# Substitutions in a minibinder against a MutS-like domain

The target was a DNA mismatch repair protein MutS-like N-terminal domain-containing protein from Bacillota.

Target sequence: MSKLLIQYEELKKKNSKKIYIFKVGIFYNILNEDARLVSKEIGLKLTDLSPELIKCGFPLSALEKYTNLLSEHHIEFEVVSNPASSPQNTSYDNIIKEIQGLDLNNTTCKEAFDILYNIQQKIKNIQ

Starting minibinder sequence: SNEEYDRGQMPNLRAMGENEFGKPIEDVSEGELKSVFPSPVDYAEALRLYKKLKVEIAAEKAQ

Predicted starting complex, target first:
Amino acid sequence: MSKLLIQYEELKKKNSKKIYIFKVGIFYNILNEDARLVSKEIGLKLTDLSPELIKCGFPLSALEKYTNLLSEHHIEFEVVSNPASSPQNTSYDNIIKEIQGLDLNNTTCKEAFDILYNIQQKIKNIQ
Amino acid sequence: SNEEYDRGQMPNLRAMGENEFGKPIEDVSEGELKSVFPSPVDYAEALRLYKKLKVEIAAEKAQ
């Protein structure tokens, strides 16, 4: 799961009565339990991304429109100023997980070399 | 990666068609897209994602 979901869970642990709104690229995103509430109350379409992740979102220019609707429905919200998720950081985390998941006891030398070469190319594409 | 980022953005772009215009994203015009993303930098990114998504939708319909 992404760093964004970890950040979301930490924020909900500190204050579960707010919903949290995250900027990702050209959209604001609302996650999981927050997304279910917002969709129910103000009608944003839910998207099921995985068994652990549902979301709704809106374009950056619509922030005032949707935060006004949230306020009208007495929903407390916070626009998160330091979203943890970035494409670069997420890409490094995925590479780390790939390495951690290797079963070297059942990997030939050729397979290990091919895996390492592919990882090296992925890192070059991030930089 | 750029591909993971793009995949994550496609659900947002699809939902925007319904939420903002009441229609499927493939029926949203470039002019309508620009009205939602008036910043030139944001519009360039939106347009890139929009064109990529239309190719993906066309491929899905061809199956």

All structures and effects on binding described here were computed predictions, not measurements.

## Q9N+N19Q

With Q9N+N19Q, the predicted interaction was essentially undisturbed, and the starting design remained the reference. Binder N9 traded a hydrogen bond to the backbone of target V24 for packing against target F27. The longer Q19 kept its hold on target L44 and K45 and added a hydrogen bond to the target G57 backbone. These gains and losses may have cancelled.

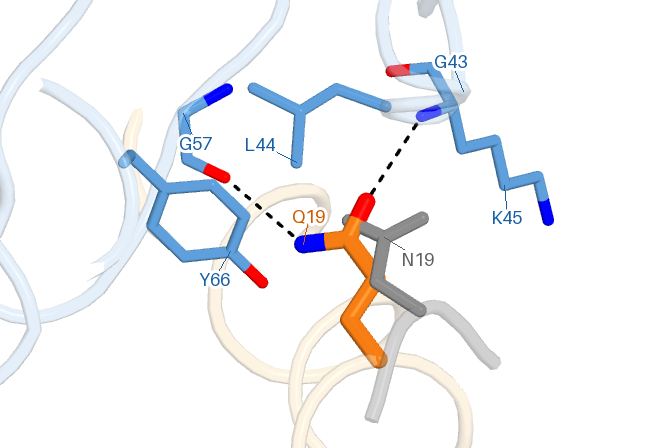
N19Q near target L44, K45 and G57, with the old side chain gray, the new one orange and target residues blue. Each close-up shows one of several predicted models, with close polar atoms joined by dashes; some don't hold up in repeat predictions, and the text doesn't count them.

## E4N+L13Y

The E4N+L13Y form of the binder was predicted to grip the target less tightly than the reference. Binder position 4 made no stable contact before or after, and Y13 lay against target F27 as leucine had. The contacts did not explain the decline.

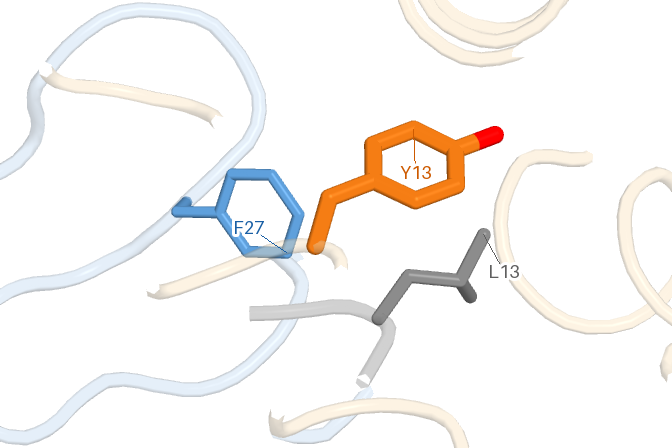
L13Y beside target F27.

## N12Y+N19I

The prediction flagged N12Y+N19I for a possible large affinity loss. Binder Y12 kept the hydrogen bonds to target N29 and K55 and spread onto target C56 and G57, but binder G8 lost its backbone hydrogen bond to target K55. I19 gave up both target L44 and the K45 backbone, to which its hydrocarbon side chain could not hydrogen-bond. Either substitution could have been responsible.

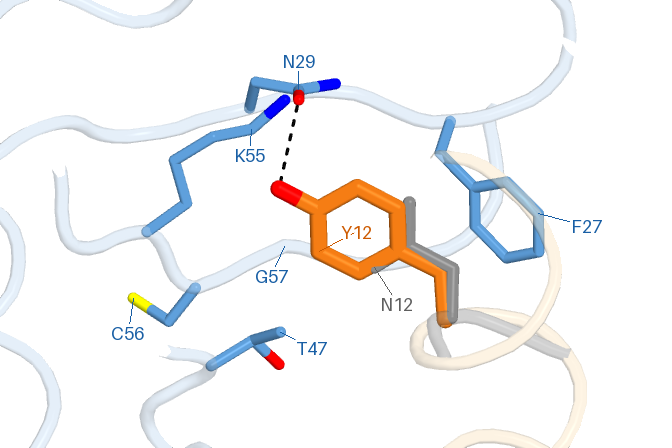
N12Y among target F27, N29, K55 and C56, with the old binder overlaid on the new pose.

## E4H+N12I+L13W+E20W

Due to E4H+N12I+L13W+E20W, the modelled interaction was severely undermined. Binder I12 and W13 still met target F27, but I12 lacked the hydrogen bonds to target N29 and K55. W20 rested on target P59 and Y66 without glutamate's salt bridge to target K65 or hydrogen bond to Y66. The binder also shifted, so the cost may have been spread across the interface.

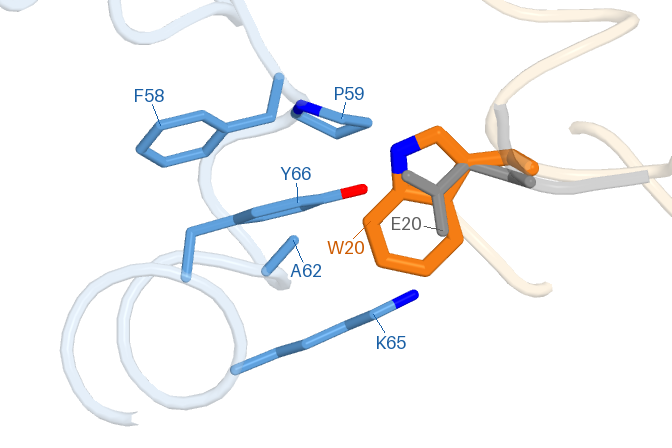
E20W near target P59, K65 and Y66, with the old binder overlaid on the new pose.

## S1Q+E4T+E20W+F37I

The S1Q+E4T+E20W+F37I variant was expected to grip far less tightly. Binder positions 1 and 4 had no stable contacts, W20 again sacrificed glutamate's polar bonds, and the pose moved. In a binder loop, F37 had nestled against target I26, F27 and P59, whereas I37 held none of them. Hydrophobicity alone seemed insufficient to replace the ring.

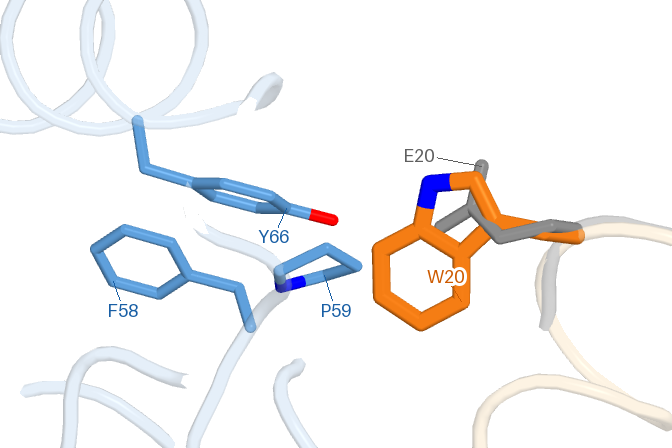
E20W near target F58, P59 and Y66, with the old binder overlaid on the new pose.

## F37A+A46Q

F37A+A46Q was flagged for a possible steep drop in predicted affinity. Binder A37 left the hydrophobic patch and merely grazed target S61. Binder Q46 settled against target I26, and binder P38 reached target L60 and S61, but these additions apparently could not make up for the missing phenylalanine.

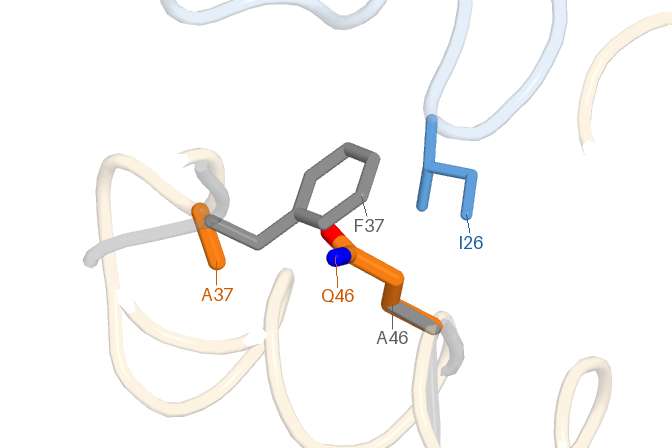
F37A+A46Q with target I26, the old binder overlaid on the new pose.

## A15Q+F37K

A15Q+F37K greatly weakened the computed interaction. Binder Q15 formed hydrogen bonds to target T47 and the K45 backbone, where alanine had made only glancing contact. K37, a charged residue poorly suited to a nonpolar patch, found no lasting partner. Losing F37 was again the likelier cause.

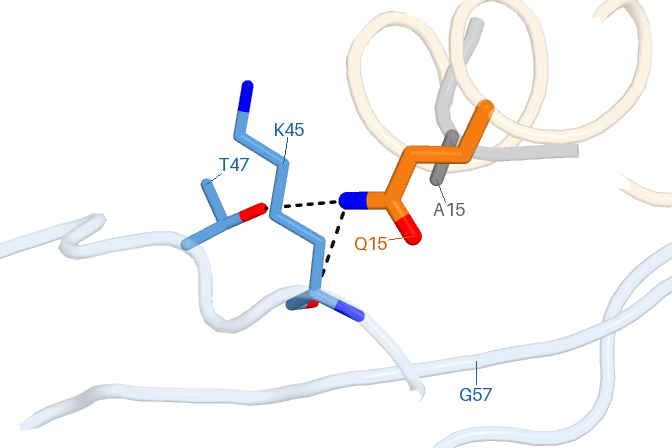
A15Q near target K45, T47 and G57.

## M16E+E20D

The M16E+E20D form was predicted to hold the target much less tightly. It could not be placed reliably, so its contacts were unknown. In the reference, binder M16 covered target F27 and P59, where burying a charge would probably be costly. The shorter D20 might also have struggled to reach target K65 and Y66.

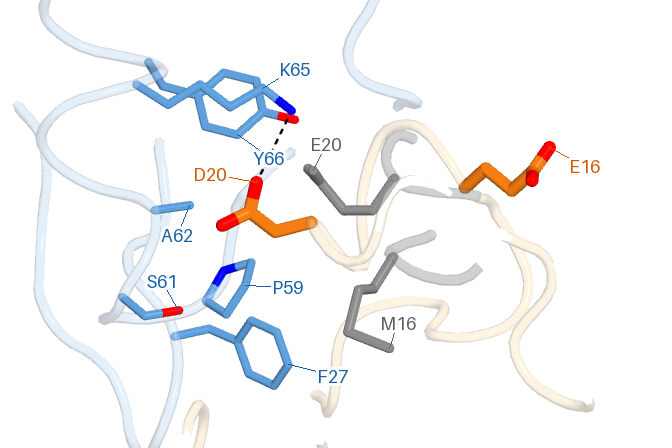
M16E+E20D with target F27, P59, K65 and Y66.

## N12W+V36Q

For N12W+V36Q, the prediction signalled a possible major affinity loss. Binder Q36 preserved valine's contacts with target P59 and S61. W12 packed broadly, as tyrosine had, but neither it nor binder G8 retained a hydrogen bond to target K55. Both aromatic replacements at position 12 thus coincided with loss of the G8 bond, suggesting crowding.

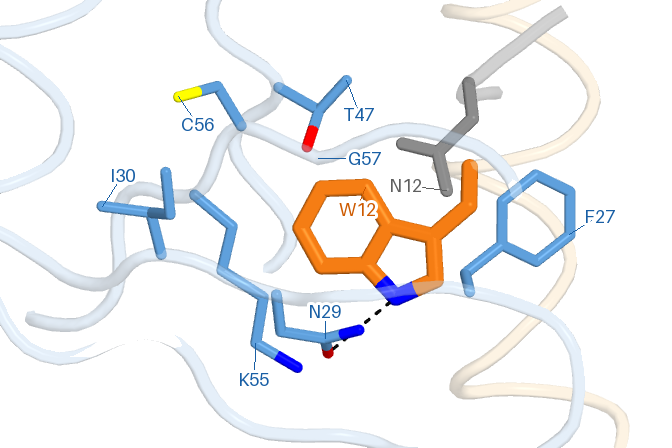
N12W among target F27, N29, K55 and C56.

## N12L+E20K

Due to N12L+E20K, the predicted interaction was reinforced, and this variant became the reference. In a shifted pose, binder L12 gave up asparagine's hydrogen bonds and lay against target F27, K55 and C56. K20 lost glutamate's contacts with target K65 and Y66 and made no stable new ones. Leucine was therefore the more plausible contributor, perhaps because it is easier to strip of water than asparagine, although neither substitution was tested alone.

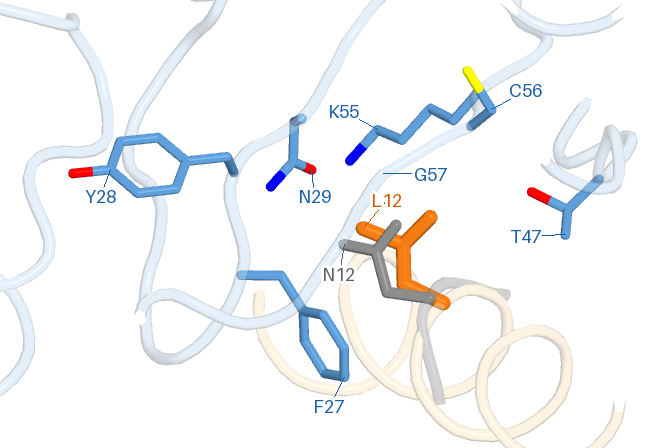
N12L among target F27, N29, K55 and C56, with the old binder overlaid on the new pose.

## N2E+L13I

The N2E+L13I form was modelled as gripping far less tightly than the new reference. Binder position 2 lost only a faint contact with target N94, and I13 still met target F27. Isoleucine branches closer to the backbone and favors helices less than leucine, which might have mattered, but the contacts left so large a drop unexplained.

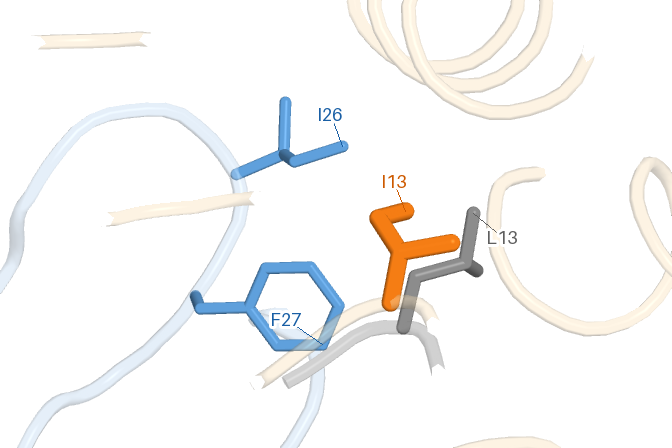
L13I near target I26 and F27.

## E4M+R7Q+P11A+E45D

E4M+R7Q+P11A+E45D was flagged as possibly neutral for predicted affinity and was not carried forward. Binder positions 4 and 7 had been marginal contacts already. A11 kept target T47 but lost L49, and the shorter D45 only brushed target I26. Binder Q9 gained a hydrogen bond to the target I26 backbone and binder M16 regained target F27, perhaps compensating.

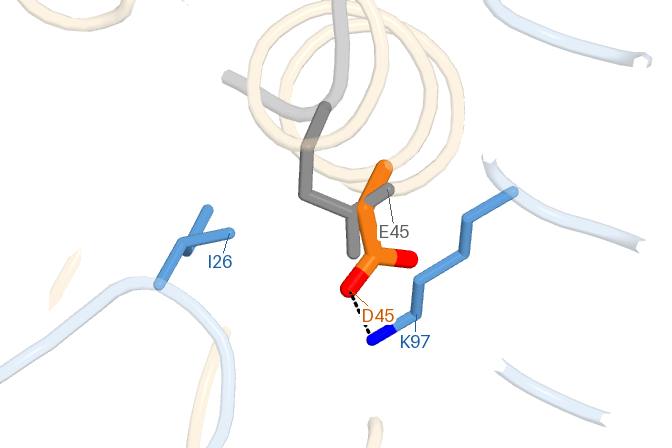
E45D near target I26 and K97.

## E18D+D42Y

E18D+D42Y left the computed interaction about the same, so the reference stood. Binder D18 added a salt bridge to target K45, while Y42 kept target I26 and extended to L60. Here, extra contacts did not translate into stronger predicted binding.

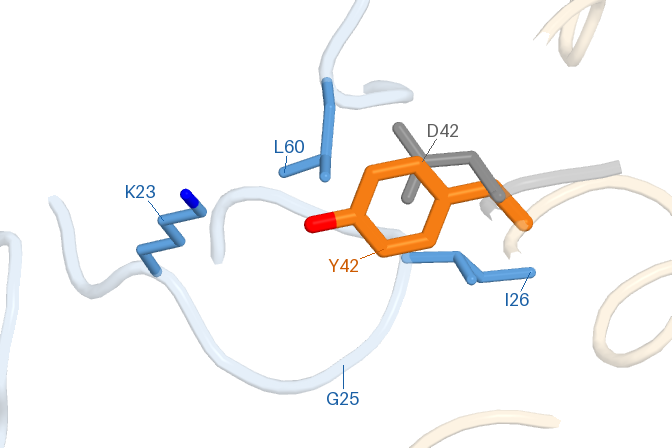
D42Y near target K23, G25, I26 and L60.

## L12Q+F37Y

The L12Q+F37Y binder was expected to hold on much more loosely. Binder Q12 restored hydrogen bonds to target N29 and K55 but lost target C56. Y37 hydrogen-bonded to the target I26 backbone and touched L60, leaving target F27 and P59. Both substitutions exchanged some packing for polar bonds, apparently a poor trade overall.

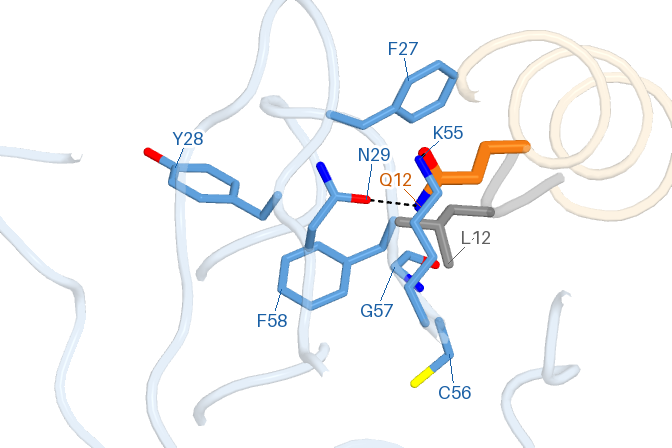
L12Q among target F27, N29, K55 and C56.

## P11A+E18D+N19D+K20E

The prediction flagged P11A+E18D+N19D+K20E for a possible affinity gain, and it became the reference. Binder E20 recovered its salt bridge to target K65 and its hydrogen bond and packing with target Y66. D18 formed a salt bridge with target K45, D19 kept asparagine's contacts, and A11 retained target T47.

P11A and E18D had each appeared in a neutral variant, so restoring glutamate opposite a target lysine was a reasonable explanation, though it was never isolated.

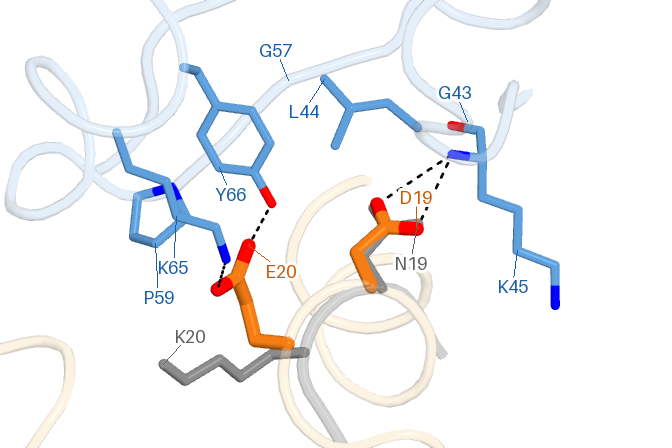
N19D+K20E near target L44, K45, K65 and Y66.

## R7V+Q9W+M16F+V36T

Due to R7V+Q9W+M16F+V36T, the predicted interaction was sharply undermined relative to that reference. Binder V7 lost arginine's hydrogen bond to the target L49 backbone. W9 gained packing on target V24, G25 and P87 but lost the bond to the target I26 backbone. F16 kept target P59 without F27, while T36 preserved valine's contacts. Several losses may have added up.

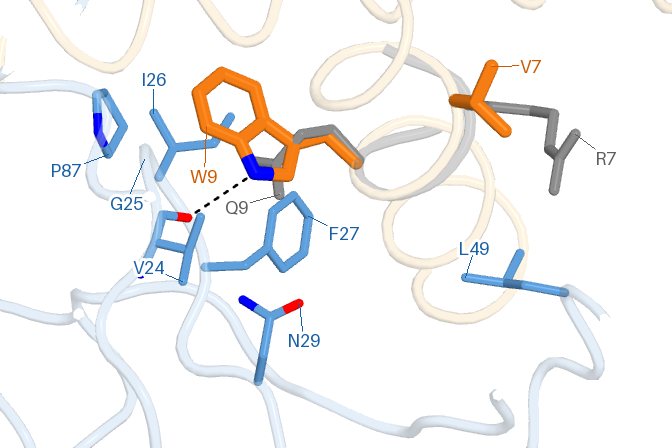
R7V+Q9W near target V24, G25, I26, L49 and P87.

## Q9R+A11M+L13R+E45Q

The Q9R+A11M+L13R+E45Q form was predicted to grip far less tightly, and its placement was too uncertain to assign contacts. In the reference, binder Q9 bonded to the backbone of target V24 and I26, while A11, L13 and E45 rested on target T47, F27 and I26, respectively. Putting a charged arginine against target F27 was one plausible problem.

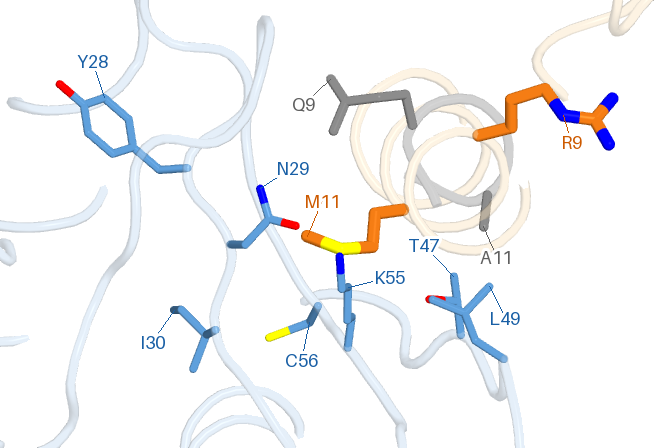
Q9R+A11M with target N29, T47, L49 and K55, the variant overlaid on the reference pose.

## The final design

The best design overall came from N12L+E20K followed by P11A+E18D+N19D+K20E. Because position 20 returned to glutamate, the net change was P11A+N12L+E18D+N19D. Its interface was confidently modelled, and it was predicted to bind far better than the starting design.

Final sequence: SNEEYDRGQMALLRAMGDDEFGKPIEDVSEGELKSVFPSPVDYAEALRLYKKLKVEIAAEKAQ

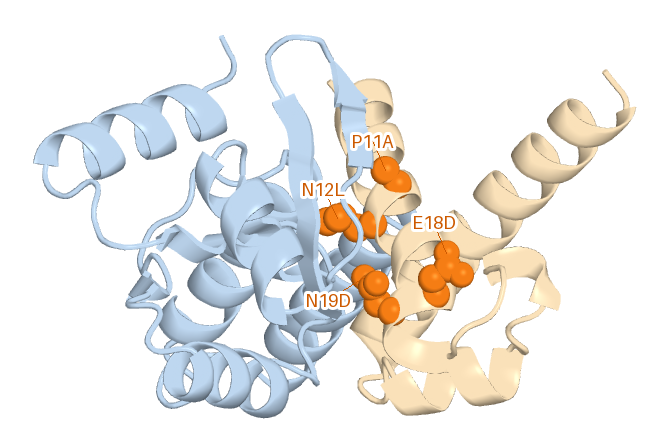
The final complex, with the target pale blue, the binder pale orange and side chains that differ from the start as orange spheres.

## What this target wants from a binder

The predictions favored nonpolar cover over target I26, F27 and P59, supplied by binder L12, L13, M16 and F37. Position 12 did best with a medium-sized leucine reaching target F27 and C56. Every variant that replaced L13, M16 or F37 fared worse, although each also carried other substitutions.

Around that core, the favored design used binder R7, Q9, D19 and the backbone of V36 for hydrogen bonds, and E45 to meet target I26 and Q88. Acidic residues faced the target's lysines, with binder D18 at target K45 and binder E20 at target K65 and Y66. A small alanine sufficed at binder position 11.

The predictions argued against bulky aromatics at binder positions 12, 13 and 20, charges at 13, 16 and 37, and giving up core packing for additional hydrogen bonds.